# A nanobody against a Shewanella methyltransferase domain protein

The surface this nanobody covers is built largely from strands and loops, with hydrophobic side chains lying among polar and charged ones. It belongs to a methyltransferase type 11 domain-containing protein from Shewanella. Every structure here is predicted, and every effect reflects a model's rating of the interface rather than a measurement.

The target sequence is: MFNDTKVLVPRSWSQLPNGAQIKASVEQELESWWPKVFGYHMLSLGPLSAELNMPGLPIGRQFSLFDGDGASLRADFNALPIQNGVIDAVVMNMLLEFEHDPYKLLRETDRVLISGGYLFIVGFNPLSPAFIGKALPKYQDKLPWCGRFFTPSRVKDWLGLLGYQVVADERIIHHHLLSEMRSESIWQNALKAWLPGTGSVYLIVARKLETPLTPIHERQKVRQPNWAQAPTAGRTSFKNDTSEHK

The starting nanobody is: EVQLVESGGGLVEAGGSLRLSCVASGLTYPPDEMAWFRQVPGQEREFVSHINSDGGSTYYADSVKGRFTISRDNAKNAMYLQMNELKPDDTAVYYCAAVYLPLESPYEPEYYSFWGQGTQVTVSS

Folding the sequences together gives this model.
Amino acid sequence: MFNDTKVLVPRSWSQLPNGAQIKASVEQELESWWPKVFGYHMLSLGPLSAELNMPGLPIGRQFSLFDGDGASLRADFNALPIQNGVIDAVVMNMLLEFEHDPYKLLRETDRVLISGGYLFIVGFNPLSPAFIGKALPKYQDKLPWCGRFFTPSRVKDWLGLLGYQVVADERIIHHHLLSEMRSESIWQNALKAWLPGTGSVYLIVARKLETPLTPIHERQKVRQPNWAQAPTAGRTSFKNDTSEHK
Amino acid sequence: EVQLVESGGGLVEAGGSLRLSCVASGLTYPPDEMAWFRQVPGQEREFVSHINSDGGSTYYADSVKGRFTISRDNAKNAMYLQMNELKPDDTAVYYCAAVYLPLESPYEPEYYSFWGQGTQVTVSS
């Protein structure tokens, strides 16, 4: 476990106000995405991502990574011990808000993500009622308000610099999170209807665009990791399987 | 449940040769990285050699380079270490290790998920 002088960071959904409800809402929003994500390796960055249930994900090699007990692999987010371009999907939950250099984290994530791979980013929206907690002395030093909230637009700008295509930009919860979130209230429904962009939690789904390649006499393809070549058994045969197996 | 079983250890005179085998069972996929580590009692495990999933990338610790050869047979779910020109300093328990993750630095033991029980290699002077 790292003992560096880090800002207070969440280690479990239970440490967040309304954490269980947020986790359930995130899981529900992601549920339709998992069947679309194919490949060999799924990476869950951070302890909150590691707690997510991912029903319907067809990827068998699922790993969590953070510097703490319970991780599949303990490592620094800024120096992932993973080869370039071998991870098919990455999910991160409430991670950018608590990193010293979130763009460096995204660059390292980009390094390991395969061309055409999925990146799922869940975070706190400063353009929301939840941002009130950063202005109040009672809350500003507590999770999650002690973190730096980035607008979905700022995150999308970073992804654009890295060459990603944003395929979804959703708001999950319209609640200030300063008190218990029970069931949807008339205020939550009104805010959702009139100012939908003010949801307290965002989900951004992005795909890593293929790097343009000068055509050779071979077919232009999404870059394949080495494992797709060496074990050419039937698991990867559906995608251009005659051309990929050669 | 992945299980790794080493074999081929034993007593040999200096200058001799041994061939270690590691047979894996319970595999869903070929491991992305497989490696040999060795340990002398009272010391930390030392990296010996590594081979990736298709056998195209091998790496050796400097102390064994030129003397040891790693190979892999995915059809038999097996990995081998041919050890030639053995020295007394090669005496250790040799462990097979594997992981389902393409590693940037395959020489760190903490990045491997599956381990064998080890086989003793003793080189007499």

Residues are numbered sequentially along each chain, without an antibody numbering scheme. All substitutions lie in the nanobody's binding loops, CDR1 to CDR3. Each mutant is compared with the parent sequence, meaning the best design so far.

## 1. P102L

P102 in CDR3 rests against the target's H41, Q83 and V86, and its backbone hydrogen-bonds to that of Q83. What happens when leucine takes its place?

The modelled interface deteriorates, and proline stays. The mutant cannot be placed reliably on the target, so its contacts are unknown. Proline's ring may both fit this spot and hold the backbone in position.

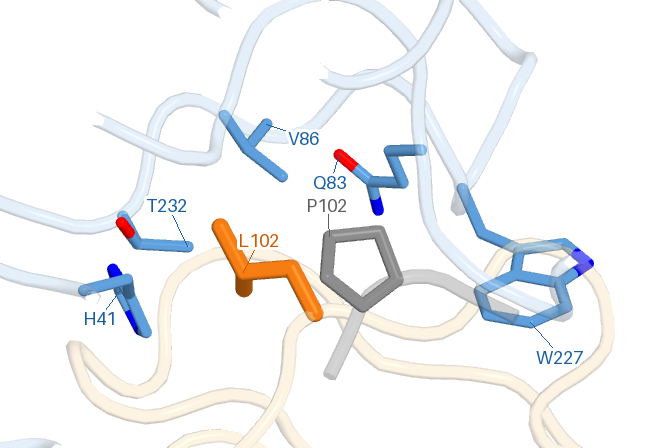
P102L, with the old side chain in gray, the new one in orange, and target residues including H41, Q83 and V86 in blue. Each close-up shows one of several predicted models, with close polar atoms joined by dashes; the discussion ignores those that don't recur across predictions.

## 2. Y111S

The binder's Y111, further along CDR3, lies against the target's L73 and P81. How does a small, polar serine fare here?

Serine makes the modelled interface deteriorate and is not kept. No dependable binding arrangement emerges, plausibly because serine is too short to cover the nonpolar surface that the ring reaches.

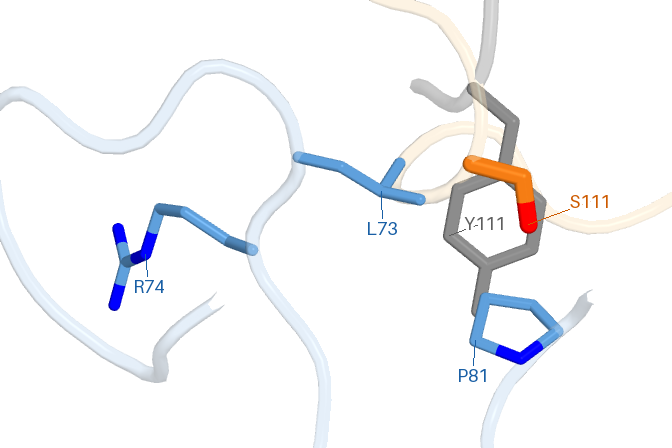
Y111S beside target residues L73, R74 and P81.

## 3. Y111T

Threonine offers a methyl group as well as a hydroxyl. Can it stand in for the binder's Y111 against the target's L73 and P81?

Again the modelled interface deteriorates, with the nanobody's position uncertain, so tyrosine remains. Both replacements have a hydroxyl, which suggests that the large aromatic ring is what matters.

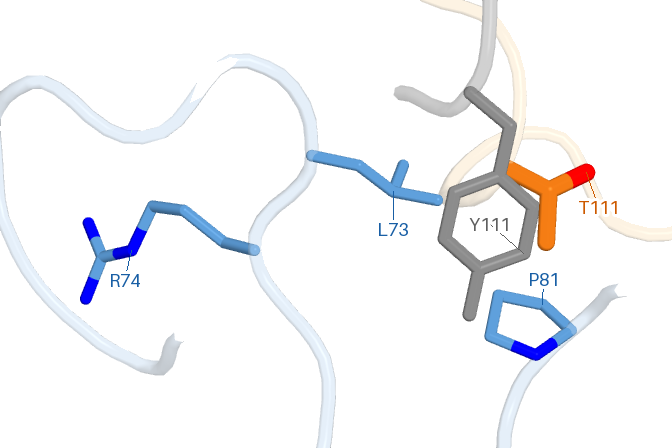
Y111T with the target's L73, R74 and P81.

## 4. Y29E

Y29 in CDR1 leans on the target's positively charged R61. What does a negatively charged glutamate do there?

The modelled interface is essentially unchanged, and the parent sequence stands. E29 keeps the contact and adds a salt bridge to R61. The nanobody also moves, bringing its V99 against the target's F63 and its L101 against the target's H41. These gains may merely offset the lost ring and the cost of drawing a charge out of water.

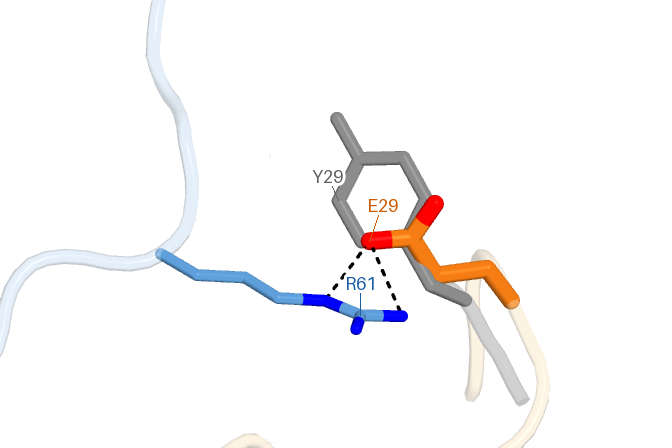
Y29E and the target's R61, with the old binder laid onto the new pose.

## 5. E104P

E104 in CDR3 contacts the target's P81 and I82, shares a backbone hydrogen bond with P81, and forms a salt bridge with the target's R111. What follows if it becomes proline?

The result is a deterioration of the modelled interface, with no trustworthy placement, and the mutant is dropped. Proline lacks an amide hydrogen and restricts the backbone, so it probably disrupts the pairing with P81.

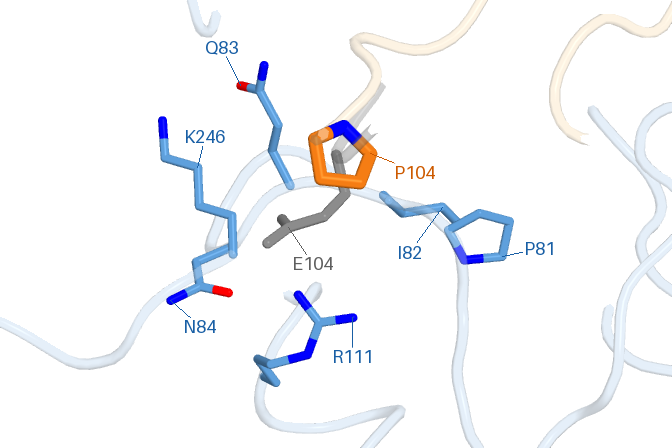
E104P among target residues including P81, I82 and R111.

## 6. E104L

Leucine has an ordinary backbone and no charge. How does it compare with the binder's E104, which touches the target's P81 and I82 and pairs with its R111?

The modelled interface improves, and E104L enters the parent sequence. The nanobody repositions and the salt bridge disappears, while the backbone hydrogen bond and the contacts with P81 and I82 persist. A hydrophobic side chain seems to suit these nonpolar neighbours well enough to outweigh the lost charge pair.

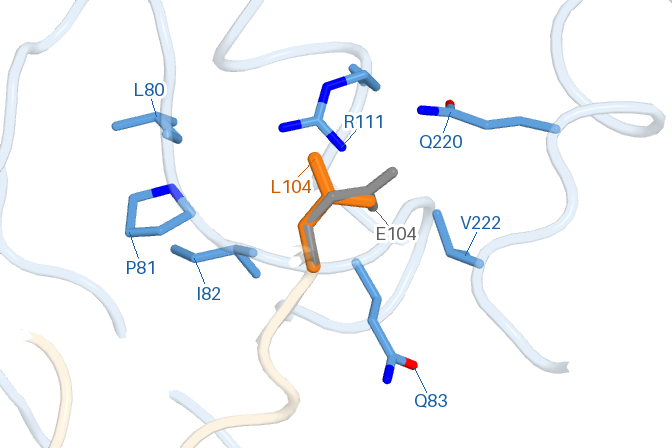
E104L near the target's P81, I82 and R111, with the old binder superimposed on the new pose.

## 7. S105R

Next door in CDR3, S105 only grazes the target's E244. What comes of a long, positive arginine?

With arginine the modelled interface improves, so the parent sequence becomes E104L/S105R. The nanobody settles differently, and R105 just brushes the target's A79 and P81. No salt bridge to E244 appears, and such faint contacts do not explain the gain.

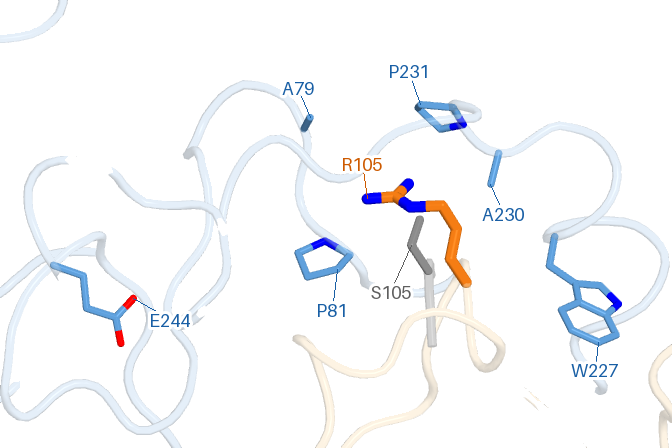
S105R with target residues including A79, P81 and E244.

## 8. P102L

The binder's P102 still meets the target's H41, Q83 and V86, but its own loop has changed. How does leucine do in this setting?

The modelled interface deteriorates here too, and proline is retained. This time the contacts can be read: in an altered orientation, L102 keeps the backbone bond to Q83 and touches Q83 and V86, but loses H41. Both results point to a preference for proline's compact, rigid shape.

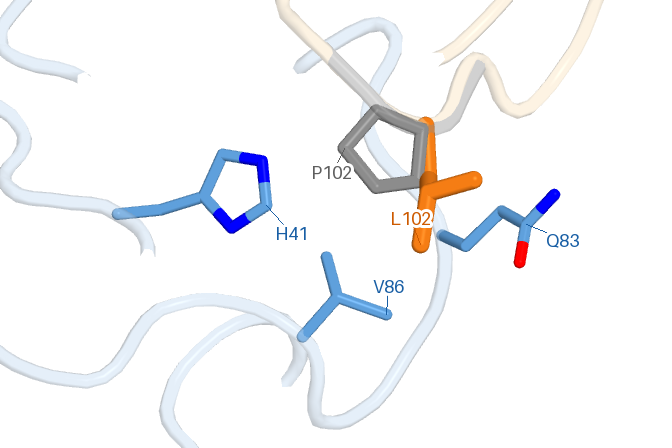
P102L against the target's H41, Q83 and V86.

## 9. S53W

S53 in CDR2 has no consistent partner on the target. Does a bulky tryptophan make a difference?

The modelled interface holds steady, and the substitution is left behind. Although the nanobody moves, W53 finds no lasting contact either, so the position probably contributes little.

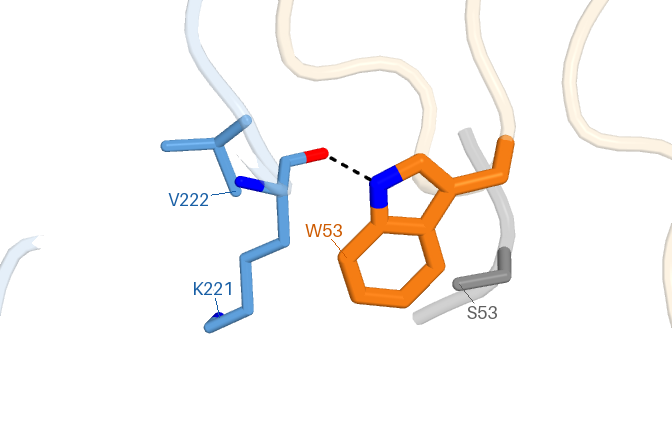
S53W with target residues K221 and V222.

## 10. L101G

L101 in CDR3 sits against the target's hydrophobic F63 and I82. What happens when glycine removes that side chain?

The modelled interface improves greatly, making L101G/E104L/S105R the parent sequence. G101 itself hardly reaches F63, but the nanobody reseats and makes new contacts: its Y29 with the target's Q62, its D32 with H41, and its Y100 with F63. Leucine may have been propping the surfaces apart, or glycine may allow a more suitable loop shape.

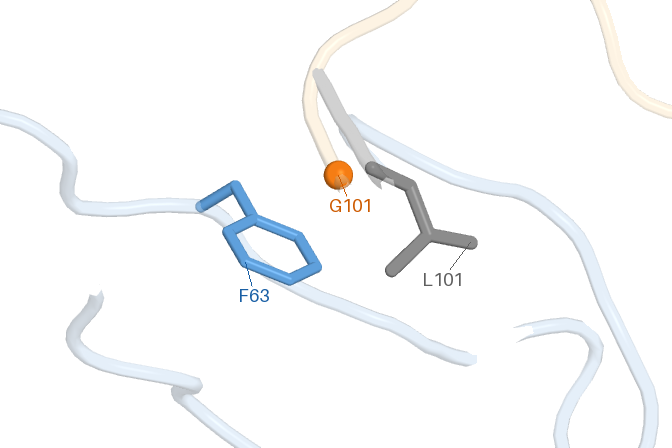
L101G and the target's F63, with the old binder overlaid on the new pose.

## 11. G101H

The binder's G101 makes only glancing contact with the target's F63. What does histidine, whose ring can stack with phenylalanine, bring here?

The modelled interface deteriorates sharply, and glycine stays. The nanobody has no well-defined position on the target. Since leucine and histidine both fall far behind glycine, this position probably needs minimal bulk or unusual backbone freedom.

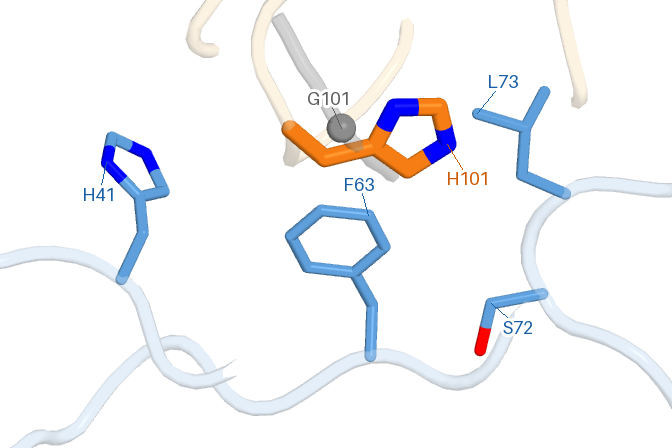
G101H among the target's H41, F63, S72 and L73.

## 12. L104E

The binder's L104 now touches the target's I82 and bonds through its backbone to P81. With glycine at 101, what is the effect of restoring glutamate?

A large deterioration of the modelled interface follows, so leucine remains. E104 keeps both interactions and regains the salt bridge to the target's R111, but the nanobody moves and its Y100 leaves the target's F63. A charge beside I82 may be costly, and may also disturb the seating of the loop.

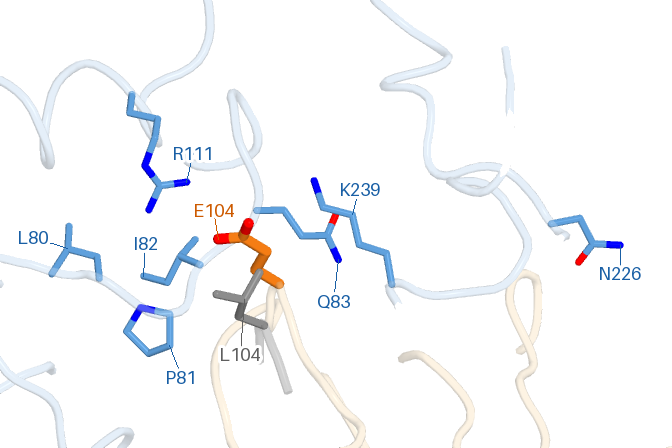
L104E with target residues including P81, I82 and R111.

## 13. D54Q

D54 in CDR2 lies near the target's E244, and both are negative. How does neutral glutamine change matters?

It leaves the modelled interface much as it was and is not adopted. The like-charge pairing is gone, but Q54 gains no stable partner. Any repulsion here is perhaps weak and screened by water.

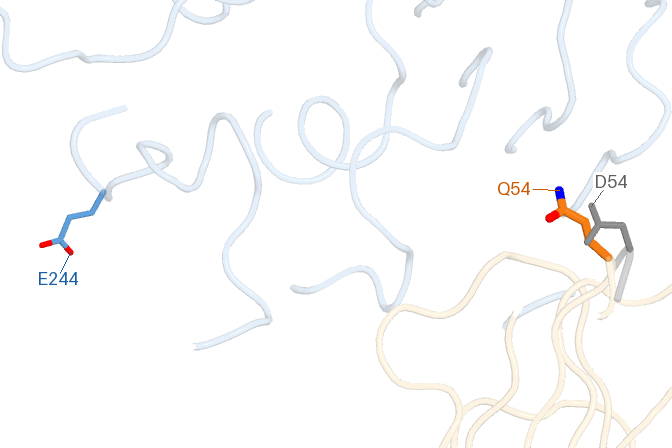
D54Q and the target's E244.

## 14. Y59D

Y59 in CDR2 rests on the target's F238. What results from trading its ring for a short, charged aspartate?

There is no appreciable change in the modelled interface, and the parent sequence keeps tyrosine. The nanobody adjusts and D59 makes no regular contact, suggesting that this aromatic pairing is dispensable.

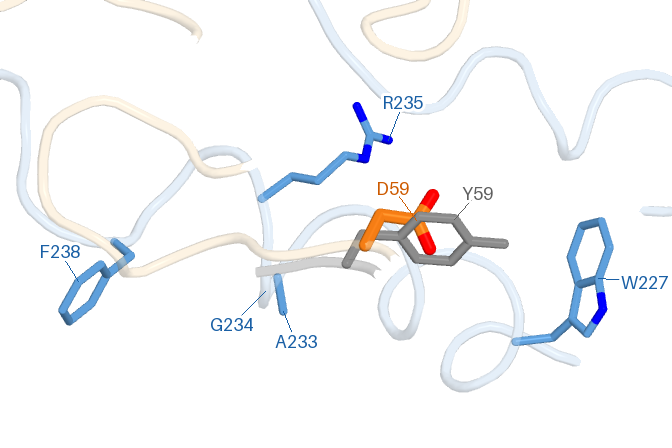
Y59D with target residues including W227, R235 and F238.

## 15. D32E

D32 in CDR1 nestles against the target's H41, hydrogen-bonds to it, and forms a salt bridge with R61. What does the same charge do on a side chain one carbon longer?

The modelled interface deteriorates, so aspartate stays. E32 makes the same interactions from a shifted position, so the contacts alone do not explain the loss. The extra length may nudge the nanobody away from its preferred fit.

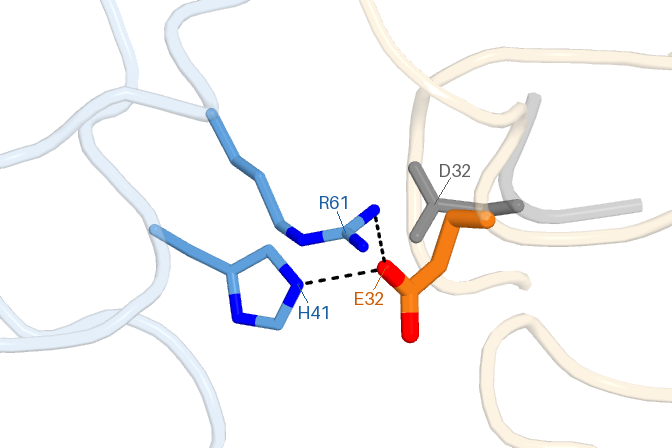
D32E beside the target's H41 and R61.

## 16. Y107W

Y107 in CDR3 does not engage the target consistently. How does the larger ring system of tryptophan fare?

The modelled interface stays about level, and tyrosine is kept. The nanobody reorients and W107 reaches the target's K239 and T242, but touching this stretch apparently adds little.

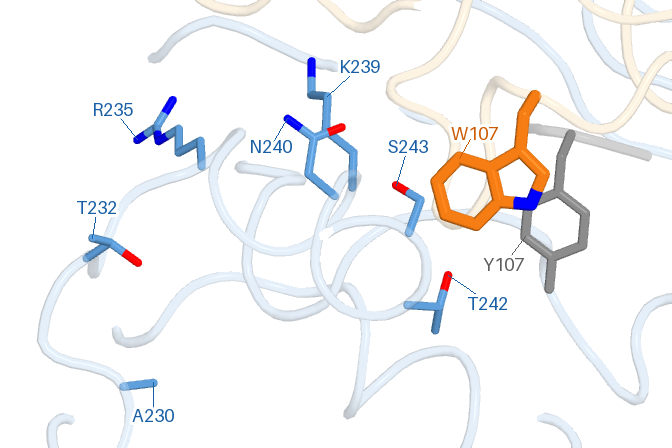
Y107W with target residues including K239 and T242.

## 17. L104R

The binder's L104 lies against the target's I82, with its backbone bonded to P81. What happens with a positive arginine here?

Arginine causes the modelled interface to deteriorate and is set aside. R104 preserves both interactions but comes close to the target's R111, where repulsion is likely. Since glutamate also trails leucine, the site seems to prefer a nonpolar side chain to either charge.

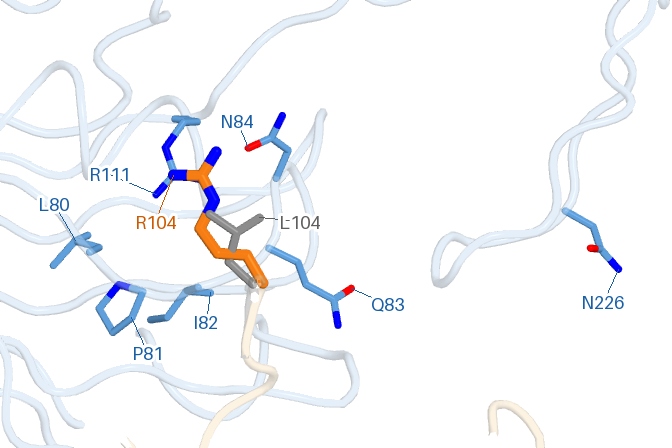
L104R near target residues including P81, I82 and R111.

## The resulting design

The best design overall is L101G/E104L/S105R, whose modelled interface is confidently predicted and greatly improved over the start.

Its sequence is: EVQLVESGGGLVEAGGSLRLSCVASGLTYPPDEMAWFRQVPGQEREFVSHINSDGGSTYYADSVKGRFTISRDNAKNAMYLQMNELKPDDTAVYYCAAVYGPLLRPYEPEYYSFWGQGTQVTVSS

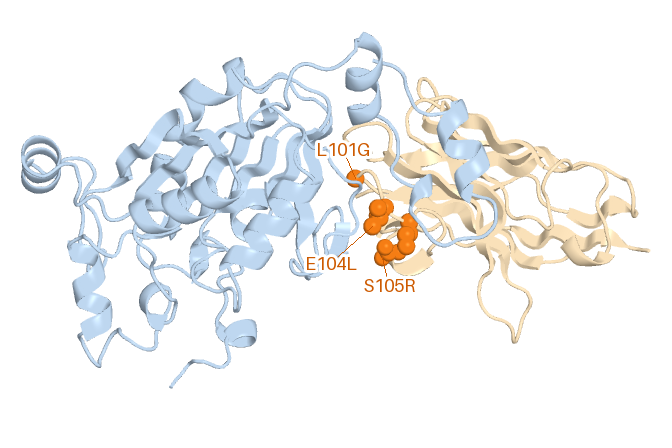
The whole final complex, with the target in pale blue, the binder in pale orange, and side chains that differ from the start as orange spheres.

## What this target wants from a binder

The predictions favor a CDR3 whose backbone hydrogen-bonds to the target's P81 and Q83 through binder positions 102 to 104. Glycine is preferred at 101, apparently letting the binder's Y100 reach the target's F63. Proline suits 102, where it meets the target's H41, F63, V86 and I87, and leucine suits 104, against I82. Arginine is favored over serine at 105, for reasons the contacts leave open.

Around this core, the predictions favor a large ring at binder position 111, beside the target's A75 and P81, and a short aspartate at 32, facing the target's H41 and R61. They argue against bulk at binder position 101, leucine at 102, proline or either charge at 104, small polar residues at 111, and a longer acid at 32. The substitutions tried at 29, 53, 54, 59 and 107 make little difference. On this surface, an extra salt bridge or aromatic contact appears to matter less than how well CDR3 is seated.